# Nanobody substitutions at the surface of a bacterial cupin

The target was a bacterial cupin: MHDRPKAIPTRQVSNERVIVTEWRFAPGAETGWHIHQHDYVVVPQTDGQLLLETTQGNRESQLHAGSSYAGLKGVEHNVVNATDHEVVFIEVEIL

The starting nanobody, numbered sequentially along its chain, was: EVQLVESGGGVVQPGGSLRLSCAASGFISDDNLMYWYRQAAGIERELIASIASGGGTYYVDSVKGRFTISRDNSENTMYLQMNSLRAEDTGLYYCAALEFEDVGPERGADSYWGQGTLVTVSS

In silico complex, binder last:
């Protein structure tokens, strides 16, 4: 049984152009398995390290506060905070 | 196979203190997080605090300043010191753990749960 803490999403913007969600992760927290329905941008608010569980194996991603990156529609994964501190990033989905 | 056993629960007056313990065994890596969760009647289980094997701690806002998490790696035991207890703190307190391990070139994480210890704060 894999019963990790759940990351907490907070919707900040939802309009015809974008959906903006703050994701807040206690240590070891996860988003749950999901498929991105839109292209997106991640804007880290904290430094951190994510464990990305994917259908093609696990990967790690280093977060640096303020250092944004993009992802594509169709990406399928579970995102885990692999650190001992709270990790926060903003996710901007482009509709 | 990690096993977690909680103890120290009981009945206490509002404003009182309790110290919970969680004895752990069976970790195969030294890279793990241990947690305290709380479950009140009719409510989903909530994370309240965590501590890493390296000593880093995390608290949710509702317990900051009242609860202190600690661990003694030589005894494989985690503690939760609960002060200034309120009726709202009543619930079943669970110890949990997340152990990170390498499986070849990949990193995995496994979770484990204790059975819980009951804390009742009543006037």
């Amino acid at each position: 049984m894999h019963d990790r803490p759940k990351a907490i999403p907070t919707r900040q913007v939802s309009n015809e152009r974008v959906i903006v969600t703050e994701w807040r992760f206690a240590p070891g927290a996860e988003t749950g398995w999901h498929i991105h329905q839109h292209d997106y941008v991640v804007v880290p608010q904290t430094d951190g390290q994510l464990l990305l569980e994917t259908t093609q194996g696990n990967r790690e991603s280093q977060l640096h506060a303020g250092s944004s990156y993009a992802g594509l529609k169709g990406v399928e994964h579970n995102v885990v905070n692999a650190t001992d501190h709270e990790v926060v990033f903003i996710e901007v989905e482009i509709l | 196979e990690v096993q977690l056993v909680e103890s120290g629960g009981g009945v206490v007056q509002p404003g009182g203190s309790l110290r919970l313990s969680c004895a752990a065994s069976g970790f195969i890596s030294d890279d793990n997080l241990m947690y305290w969760y709380r479950q009140a009647a009719g409510i989903e289980r909530e994370l309240i605090a965590s501590i890493a094997s390296g000593g880093g701690t995390y608290y949710v806002d509702s317990v900051k300043g009242r609860f202190t998490i600690s661990r003694d790696n030589s005894e494989n035991t985690m503690y939760l010191q609960m002060n200034s207890l309120r009726a709202e703190d009543t619930g079943l307190y669970y110890c949990a753990a997340l152990e990170f391990e390498d499986v070849g070139p990949e990193r995995g994480a496994d979770s484990y749960w204790g059975q819980g210890t009951l804390v009742t704060v009543s006037s």

Nothing was measured experimentally; all structures and effects on binding were computational predictions.

## CDR3 and the target around Glu60 and Ala82

Trial 1 introduced p.Asp102Arg and p.Gly108Thr into the binder's CDR3, and the model judged the variant far more likely to bind. The starting nanobody could not be placed reliably on the target, whereas this one had a defined position. Binder Arg102 formed a salt bridge with target Glu60, and binder Thr108 grazed target Leu51 and Asn58. An aspartate near Glu60 would face a like charge, so reversing that charge plausibly turned repulsion into attraction. Threonine may also have restrained a loop that glycine had left flexible. Their contributions could not be separated, and both were carried forward into the baseline, the best design so far.

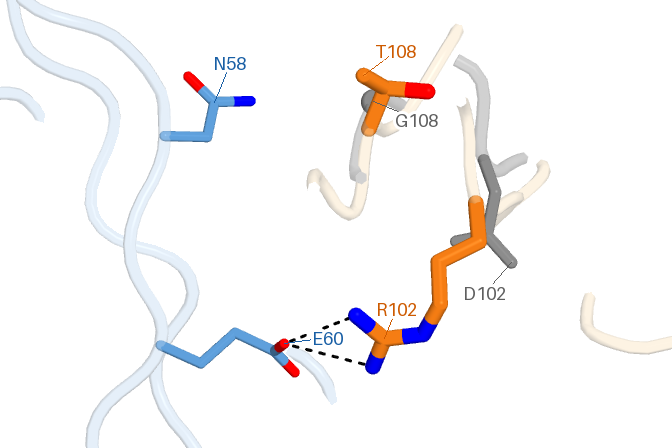
The substitutions p.Gly108Thr and p.Asp102Arg are shown near target Asn58 and Glu60, with old side chains in gray, new ones in orange and target residues in blue. Only one of the repeated predictions is pictured each time, with dashes for its possible hydrogen bonds; some don't hold up in repeat predictions, and the text doesn't count them.

Trial 2 combined p.Phe100Leu and p.Glu106Asn, also in CDR3, and made predicted binding much less likely. In the baseline, binder Phe100 rested against target Ala82, while binder Glu106 made only glancing contact with target Gly57 and Asn58. The variant had no dependable placement. Leucine is hydrophobic but lacks the broad, flat face of phenylalanine, and asparagine is shorter than glutamate and uncharged. Either difference could have unsettled the loop, and neither substitution was kept.

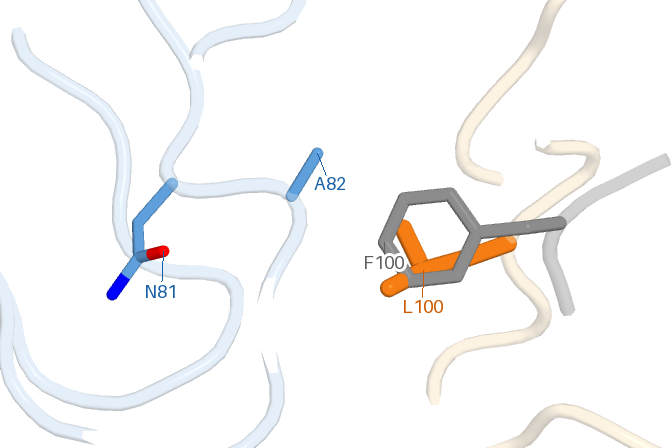
The substitution p.Phe100Leu is shown with target Asn81 and Ala82.

## The CDRs facing the target's loops

In trial 3, p.Gly56Thr in CDR2 and p.Glu101Arg in CDR3 gave a design that was more likely to bind, according to the model. Binder Gly56 had scarcely reached target Asp84, but Thr56 lay against it and formed a hydrogen bond with it. Threonine suits such a site because its compact side chain offers both a hydroxyl donor and some packing surface. Binder position 101 had no persistent target contact as either glutamate or arginine. The contacts therefore pointed toward Thr56, although the charge reversal could have acted at a distance on this acidic site. Both substitutions entered the baseline.

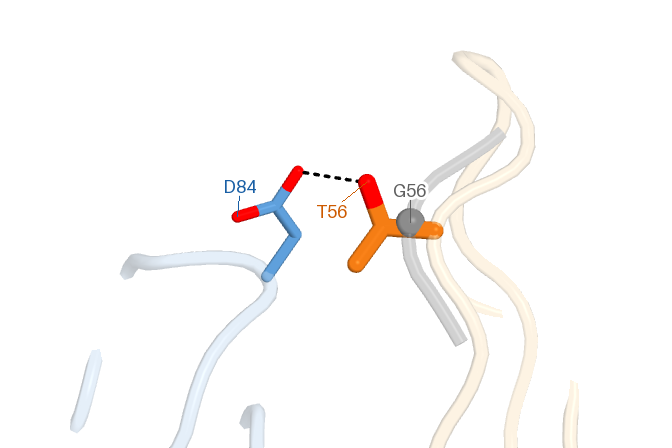
The substitution p.Gly56Thr is shown beside target Asp84.

Trial 4 paired p.Leu33Tyr in CDR1 with p.Arg102Lys in CDR3, and the modelled likelihood of binding fell sharply. Binder Leu33 had nestled against target Pro27 and Asp84, and binder Arg102 had paired with target Glu60. After the change, the model could not settle on a complex. Tyrosine may have been too bulky for the space that leucine filled. Lysine retained the positive charge but lacked arginine's flat guanidinium group, which pairs well with a carboxylate. The trial could not distinguish these explanations, and the baseline stood.

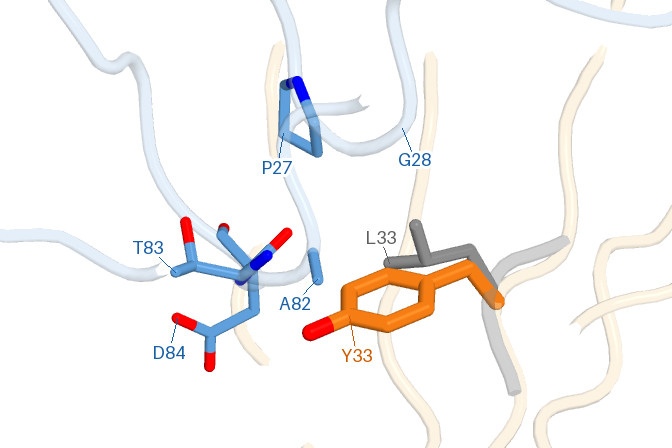
The substitution p.Leu33Tyr is shown with target Pro27, Gly28, Ala82, Thr83 and Asp84, with the variant superimposed on the baseline's pose.

Trial 5 tested p.Ser111Phe near the end of CDR3, which left the nanobody about as likely to bind in the model. Binder Ser111 had touched target Asp3 and hydrogen-bonded to its backbone. Phe111 gave up that bond but spread across target Asp3 and Arg4. The added packing may have roughly offset the lost polar interaction, and serine was retained.

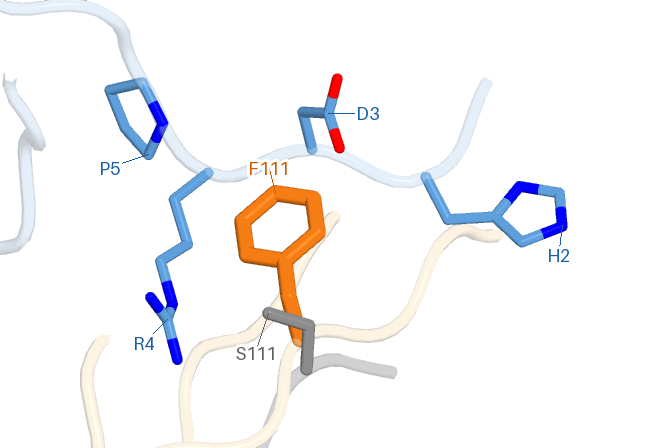
The substitution p.Ser111Phe is shown with target His2, Asp3, Arg4 and Pro5.

Trial 6 made the single substitution p.Ala52Gly in CDR2, and the model rated binding more likely. Binder position 52 only brushed target Asp84 both before and after, so its own contacts did not explain the gain. Elsewhere, binder framework residue Trp113 came to rest on target Asp3. Removing a methyl group, or freeing the backbone to adopt other angles, may have let the whole nanobody sit more comfortably. Gly52 became part of the baseline.

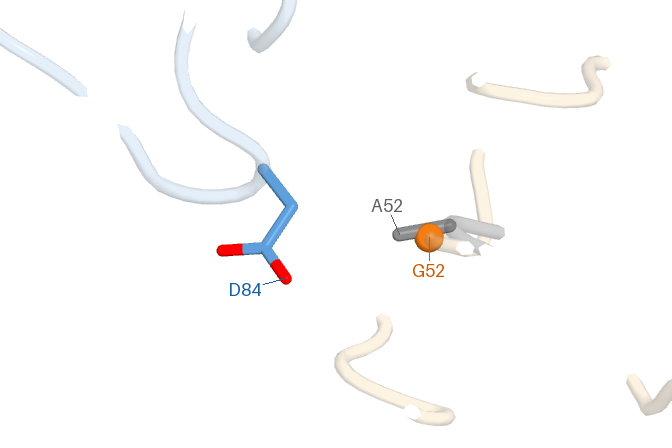
The substitution p.Ala52Gly is shown near target Asp84.

Trial 7 brought together p.Leu33His and p.Gly52Ser, a pair predicted to make binding far less likely. Binder His33 kept leucine's contacts with target Pro27 and Asp84 and added a hydrogen bond to the backbone of target Thr83. Binder Ser52 pressed against target Asp84 and hydrogen-bonded to it, where glycine had hardly made contact. These added interactions did not account for the decline. Polar groups must shed water to enter an interface, and the new bonds may not have repaid that cost. Serine may also have lost whatever advantage glycine held over alanine. Both substitutions were discarded.

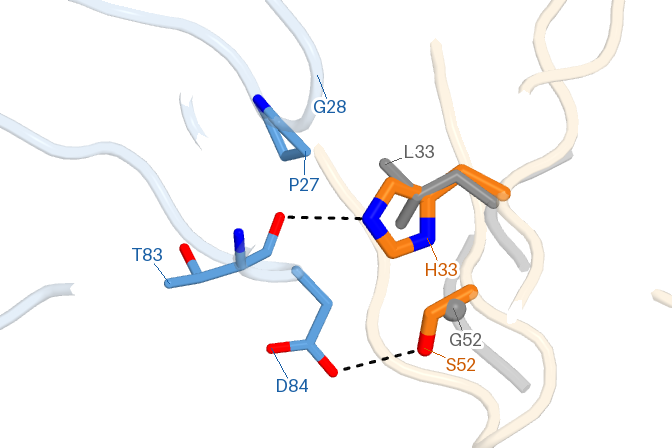
The substitutions p.Leu33His and p.Gly52Ser are shown with target Pro27, Gly28, Thr83 and Asp84.

With p.Leu98Ile and p.Phe100Ala in CDR3, the trial 8 variant was much less likely to bind by the model's estimate. Binder Leu98 had lain against target Arg4 and Gly28, and binder Phe100 against target Ala82, but the variant yielded no trustworthy arrangement. Isoleucine matches leucine in size yet branches closer to the backbone, while alanine removes the aromatic ring altogether. A poorer hydrophobic fit at either position was a reasonable inference. The baseline was unchanged.

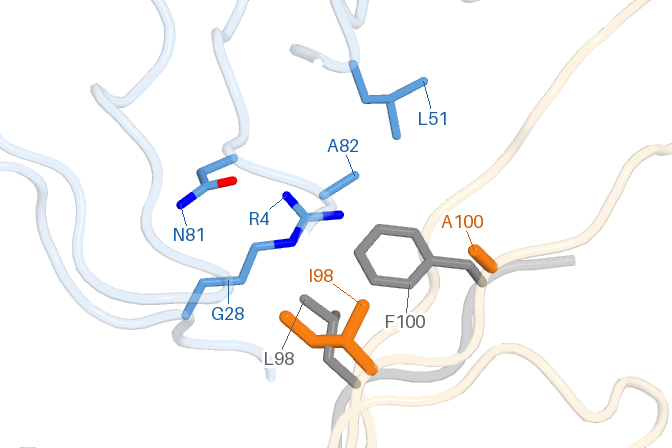
The substitutions p.Leu98Ile and p.Phe100Ala are shown with target Arg4, Gly28, Leu51, Asn81 and Ala82.

Trial 9 placed p.Ser50Leu and p.Thr56Trp in CDR2, and the computed likelihood of binding dropped steeply. Binder Leu50 packed against target Pro27, which serine had only skimmed. Binder Trp56 covered target Pro27, Asp84, His85 and Glu86 but lost threonine's hydrogen bond to Asp84. The effects spread further: new hydrogen bonds joined binder Tyr37 to the backbone of target Asp3, the backbone of binder Gly54 to target Asp84, and binder Arg107 to the backbone of target Ala82. Meanwhile, binder Tyr58 lost its packing against target Pro27, as did binder Glu106 against target Gly57. The larger side chains may have pushed the interface into a less favorable fit, and neither was adopted.

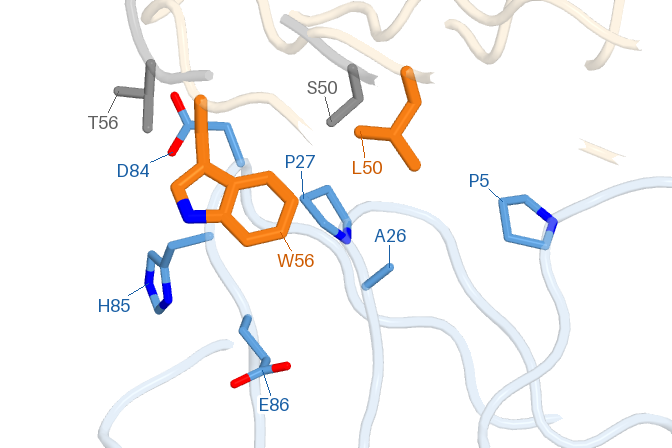
The substitutions p.Thr56Trp and p.Ser50Leu are shown with target Pro5, Ala26, Pro27, Asp84, His85 and Glu86.

## The polar strands near target Asn58 and the patch around target Pro27

In trial 10, p.Arg107Lys in CDR3 made no appreciable difference to the predicted likelihood of binding. Binder Arg107 had hydrogen-bonded to target Gln49, lain against target Glu60 in a salt bridge, and bonded through its own backbone to target Asn58. Lys107 preserved the hydrogen bonds and the packing, and also leaned on target Leu51, but lost the salt bridge. That bridge thus appeared dispensable when another long, positive side chain maintained the remaining contacts. Arginine stayed in the baseline.

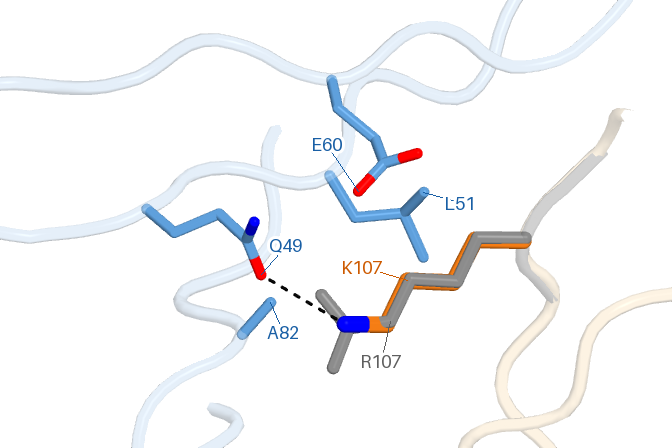
The substitution p.Arg107Lys is shown with target Gln49, Leu51, Glu60 and Ala82.

Trial 11 joined p.Leu33Tyr with p.Phe100Ile, and the model found this design far less likely to bind. The baseline had set binder Leu33 against target Pro27 and Asp84, and binder Phe100 against target Ala82. The variant could not be positioned with any certainty. Leucine, alanine and isoleucine at position 100 had now each accompanied a large decline, suggesting that aliphatic groups could not stand in for the ring. Each had come with a second substitution, however, so this remained an inference. The pair was set aside.

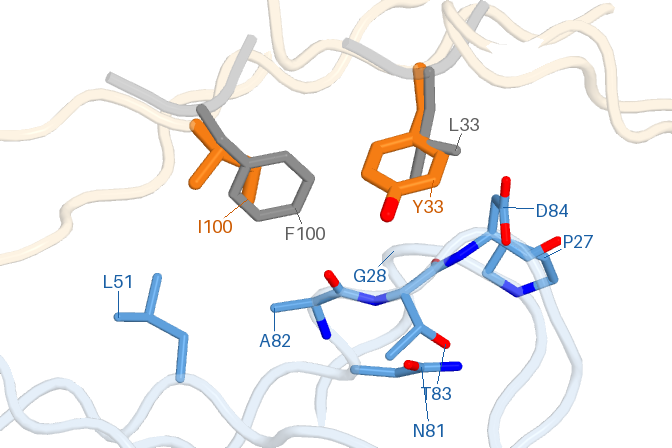
The substitutions p.Leu33Tyr and p.Phe100Ile are shown with target Pro27, Gly28, Leu51, Asn81, Ala82, Thr83 and Asp84.

Trial 12 altered CDR1 with p.Leu33Tyr and p.Tyr35Thr, leaving the nanobody much less likely to bind in the prediction. Alongside the contacts of binder Leu33, binder Tyr35 had packed against target Pro5 and hydrogen-bonded to the backbone of target Pro27. No reliable complex emerged for the variant. Aromatic rings pack well against proline, and threonine's hydroxyl has far less reach than tyrosine's. Yet every variant bearing Tyr33 had lost its placement, so Thr35 could not be assigned the blame. Neither change was carried forward.

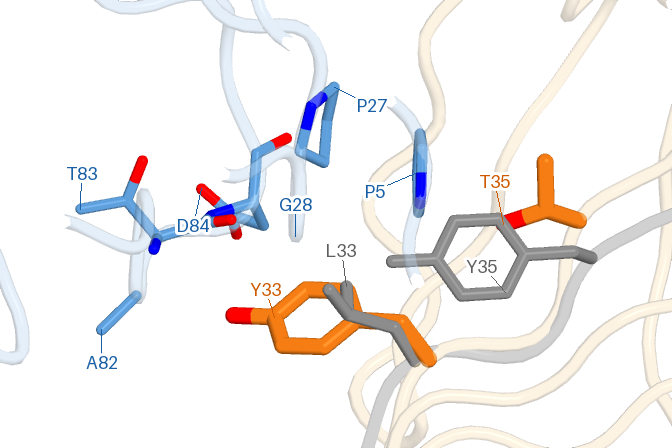
The substitutions p.Leu33Tyr and p.Tyr35Thr are shown with target Pro5, Pro27, Gly28, Ala82, Thr83 and Asp84.

Trial 13 introduced p.Tyr58Phe in CDR2, and the model considered binding about equally likely. Both rings lay against target Ala26 and Pro27, and phenylalanine also reached target Glu86. The hydroxyl of binder Tyr58 therefore seemed to add little at this largely nonpolar contact. The baseline kept tyrosine.

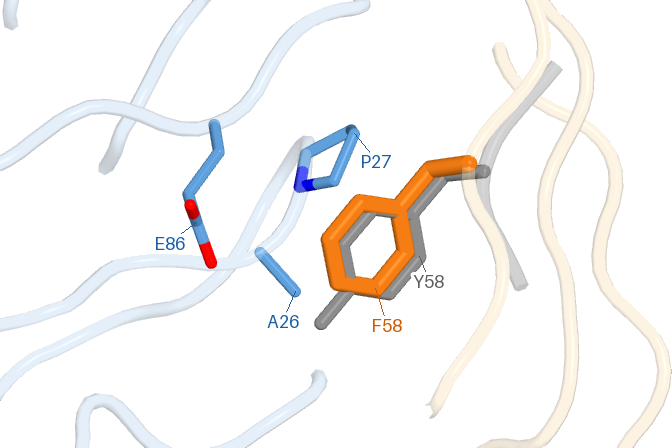
The substitution p.Tyr58Phe is shown with target Ala26, Pro27 and Glu86.

The substitution in trial 14, p.Arg107Ser, made the design less likely to bind by the model's reckoning. Binder Ser107 retained the backbone hydrogen bond to target Asn58 but lost arginine's interactions with target Gln49 and Glu60. Binder Glu106 also ceased to pack against target Gly57, while binder Arg102 gained a hydrogen bond to the backbone of target Ala82. Since lysine had been tolerated, the decline probably reflected lost length or positive charge more than the salt bridge alone. Serine was not kept.

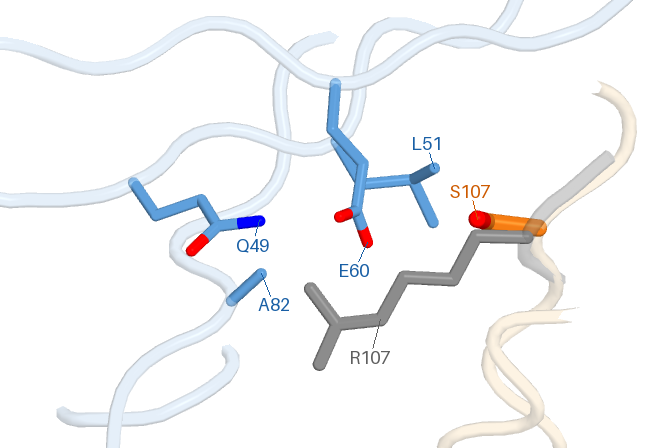
The substitution p.Arg107Ser is shown with target Gln49, Leu51, Glu60 and Ala82.

After p.Glu106Gln in trial 15, the modelled chance of binding was essentially unchanged. Both glutamate and glutamine at this CDR3 position rested on target Gly57 and Asn58 and hydrogen-bonded to the backbone of Asn58. The two side chains share a similar length and can both accept hydrogen bonds, which suggested that the negative charge was unnecessary. The baseline remained as it was.

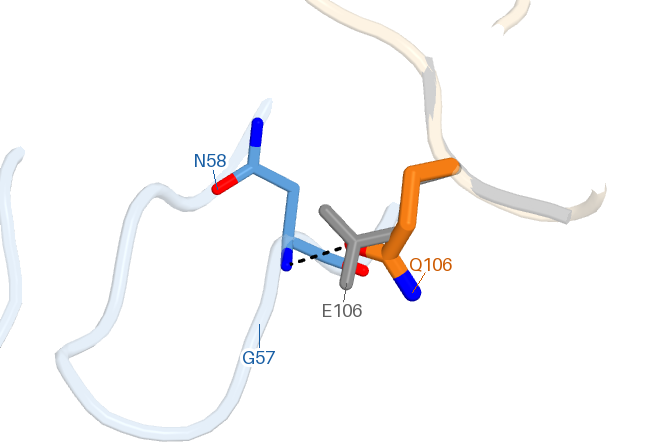
The substitution p.Glu106Gln is shown with target Gly57 and Asn58.

Trial 16 combined p.Tyr35Lys in CDR1 with p.Leu98Asn in CDR3, and binding became far less likely in the model. Binder Tyr35 had engaged target Pro5 and Pro27, and binder Leu98 had contacted target Arg4 and Gly28. The variant had no well-defined position on the target. Putting a charged chain and a small amide in place of a ring and a hydrophobic branch probably removed useful packing, although their separate effects were unknown. Both were rejected.

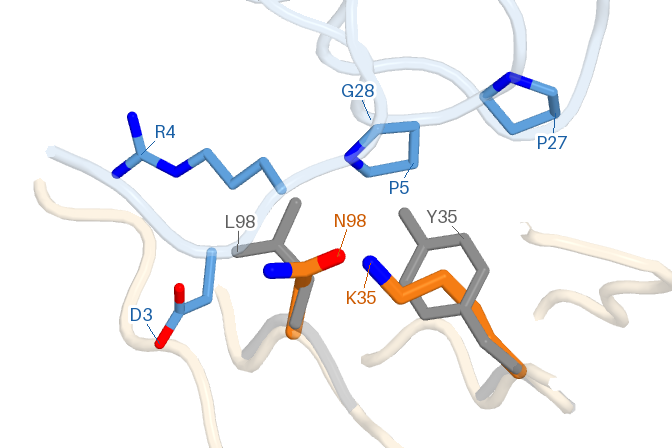
The substitutions p.Tyr35Lys and p.Leu98Asn are shown with target Asp3, Arg4, Pro5, Pro27 and Gly28, with the variant superimposed on the baseline's pose.

## The interface as a whole

The best design was the baseline established in trial 6. It carried p.Ala52Gly, p.Gly56Thr, p.Glu101Arg, p.Asp102Arg and p.Gly108Thr, had a confidently predicted interface, and was far more likely to bind than the starting nanobody, according to the model.

Its sequence was: EVQLVESGGGVVQPGGSLRLSCAASGFISDDNLMYWYRQAAGIERELIASIGSGGTTYYVDSVKGRFTISRDNSENTMYLQMNSLRAEDTGLYYCAALEFRRVGPERTADSYWGQGTLVTVSS

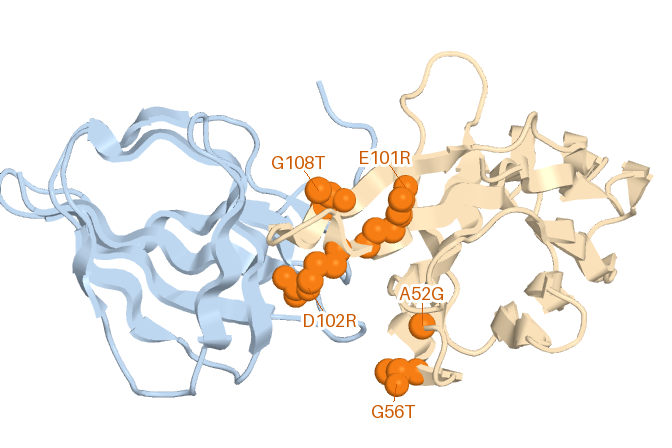
The whole final complex is shown with the target in pale blue, the binder in pale orange and the side chains that differ from the start as orange spheres.

Against the target's loops and neighboring strand residues, the predictions favored closely fitting hydrophobic and aromatic groups. These were binder Leu33 on target Pro27 and Asp84, binder Tyr35 on target Pro5 and the Pro27 backbone, binder Leu98 on target Arg4 and Gly28, and binder Phe100 on target Ala82, although the evidence for each came from paired substitutions. Either tyrosine or phenylalanine served at binder position 58. Near target Asp84, the preferred binder residues were glycine at 52 and a compact hydrogen-bond donor, threonine, at 56. Binder Leu47, the Ala109 backbone and Trp113 contacted target Pro5, Arg4 and Asp3, respectively, but were never varied.

Along the target's polar strands, the predictions favored long, positive binder side chains facing Glu60, with arginine at 102 and arginine or lysine at 107. Binder position 106 accepted glutamate or glutamine, and 111 accepted serine or phenylalanine. The model disfavored shortening residue 107 to serine, as well as designs that added bulk at 50 and 56 together or replaced the packing residues at 33, 35, 98 and 100. Additional contacts did not by themselves make predicted binding more likely.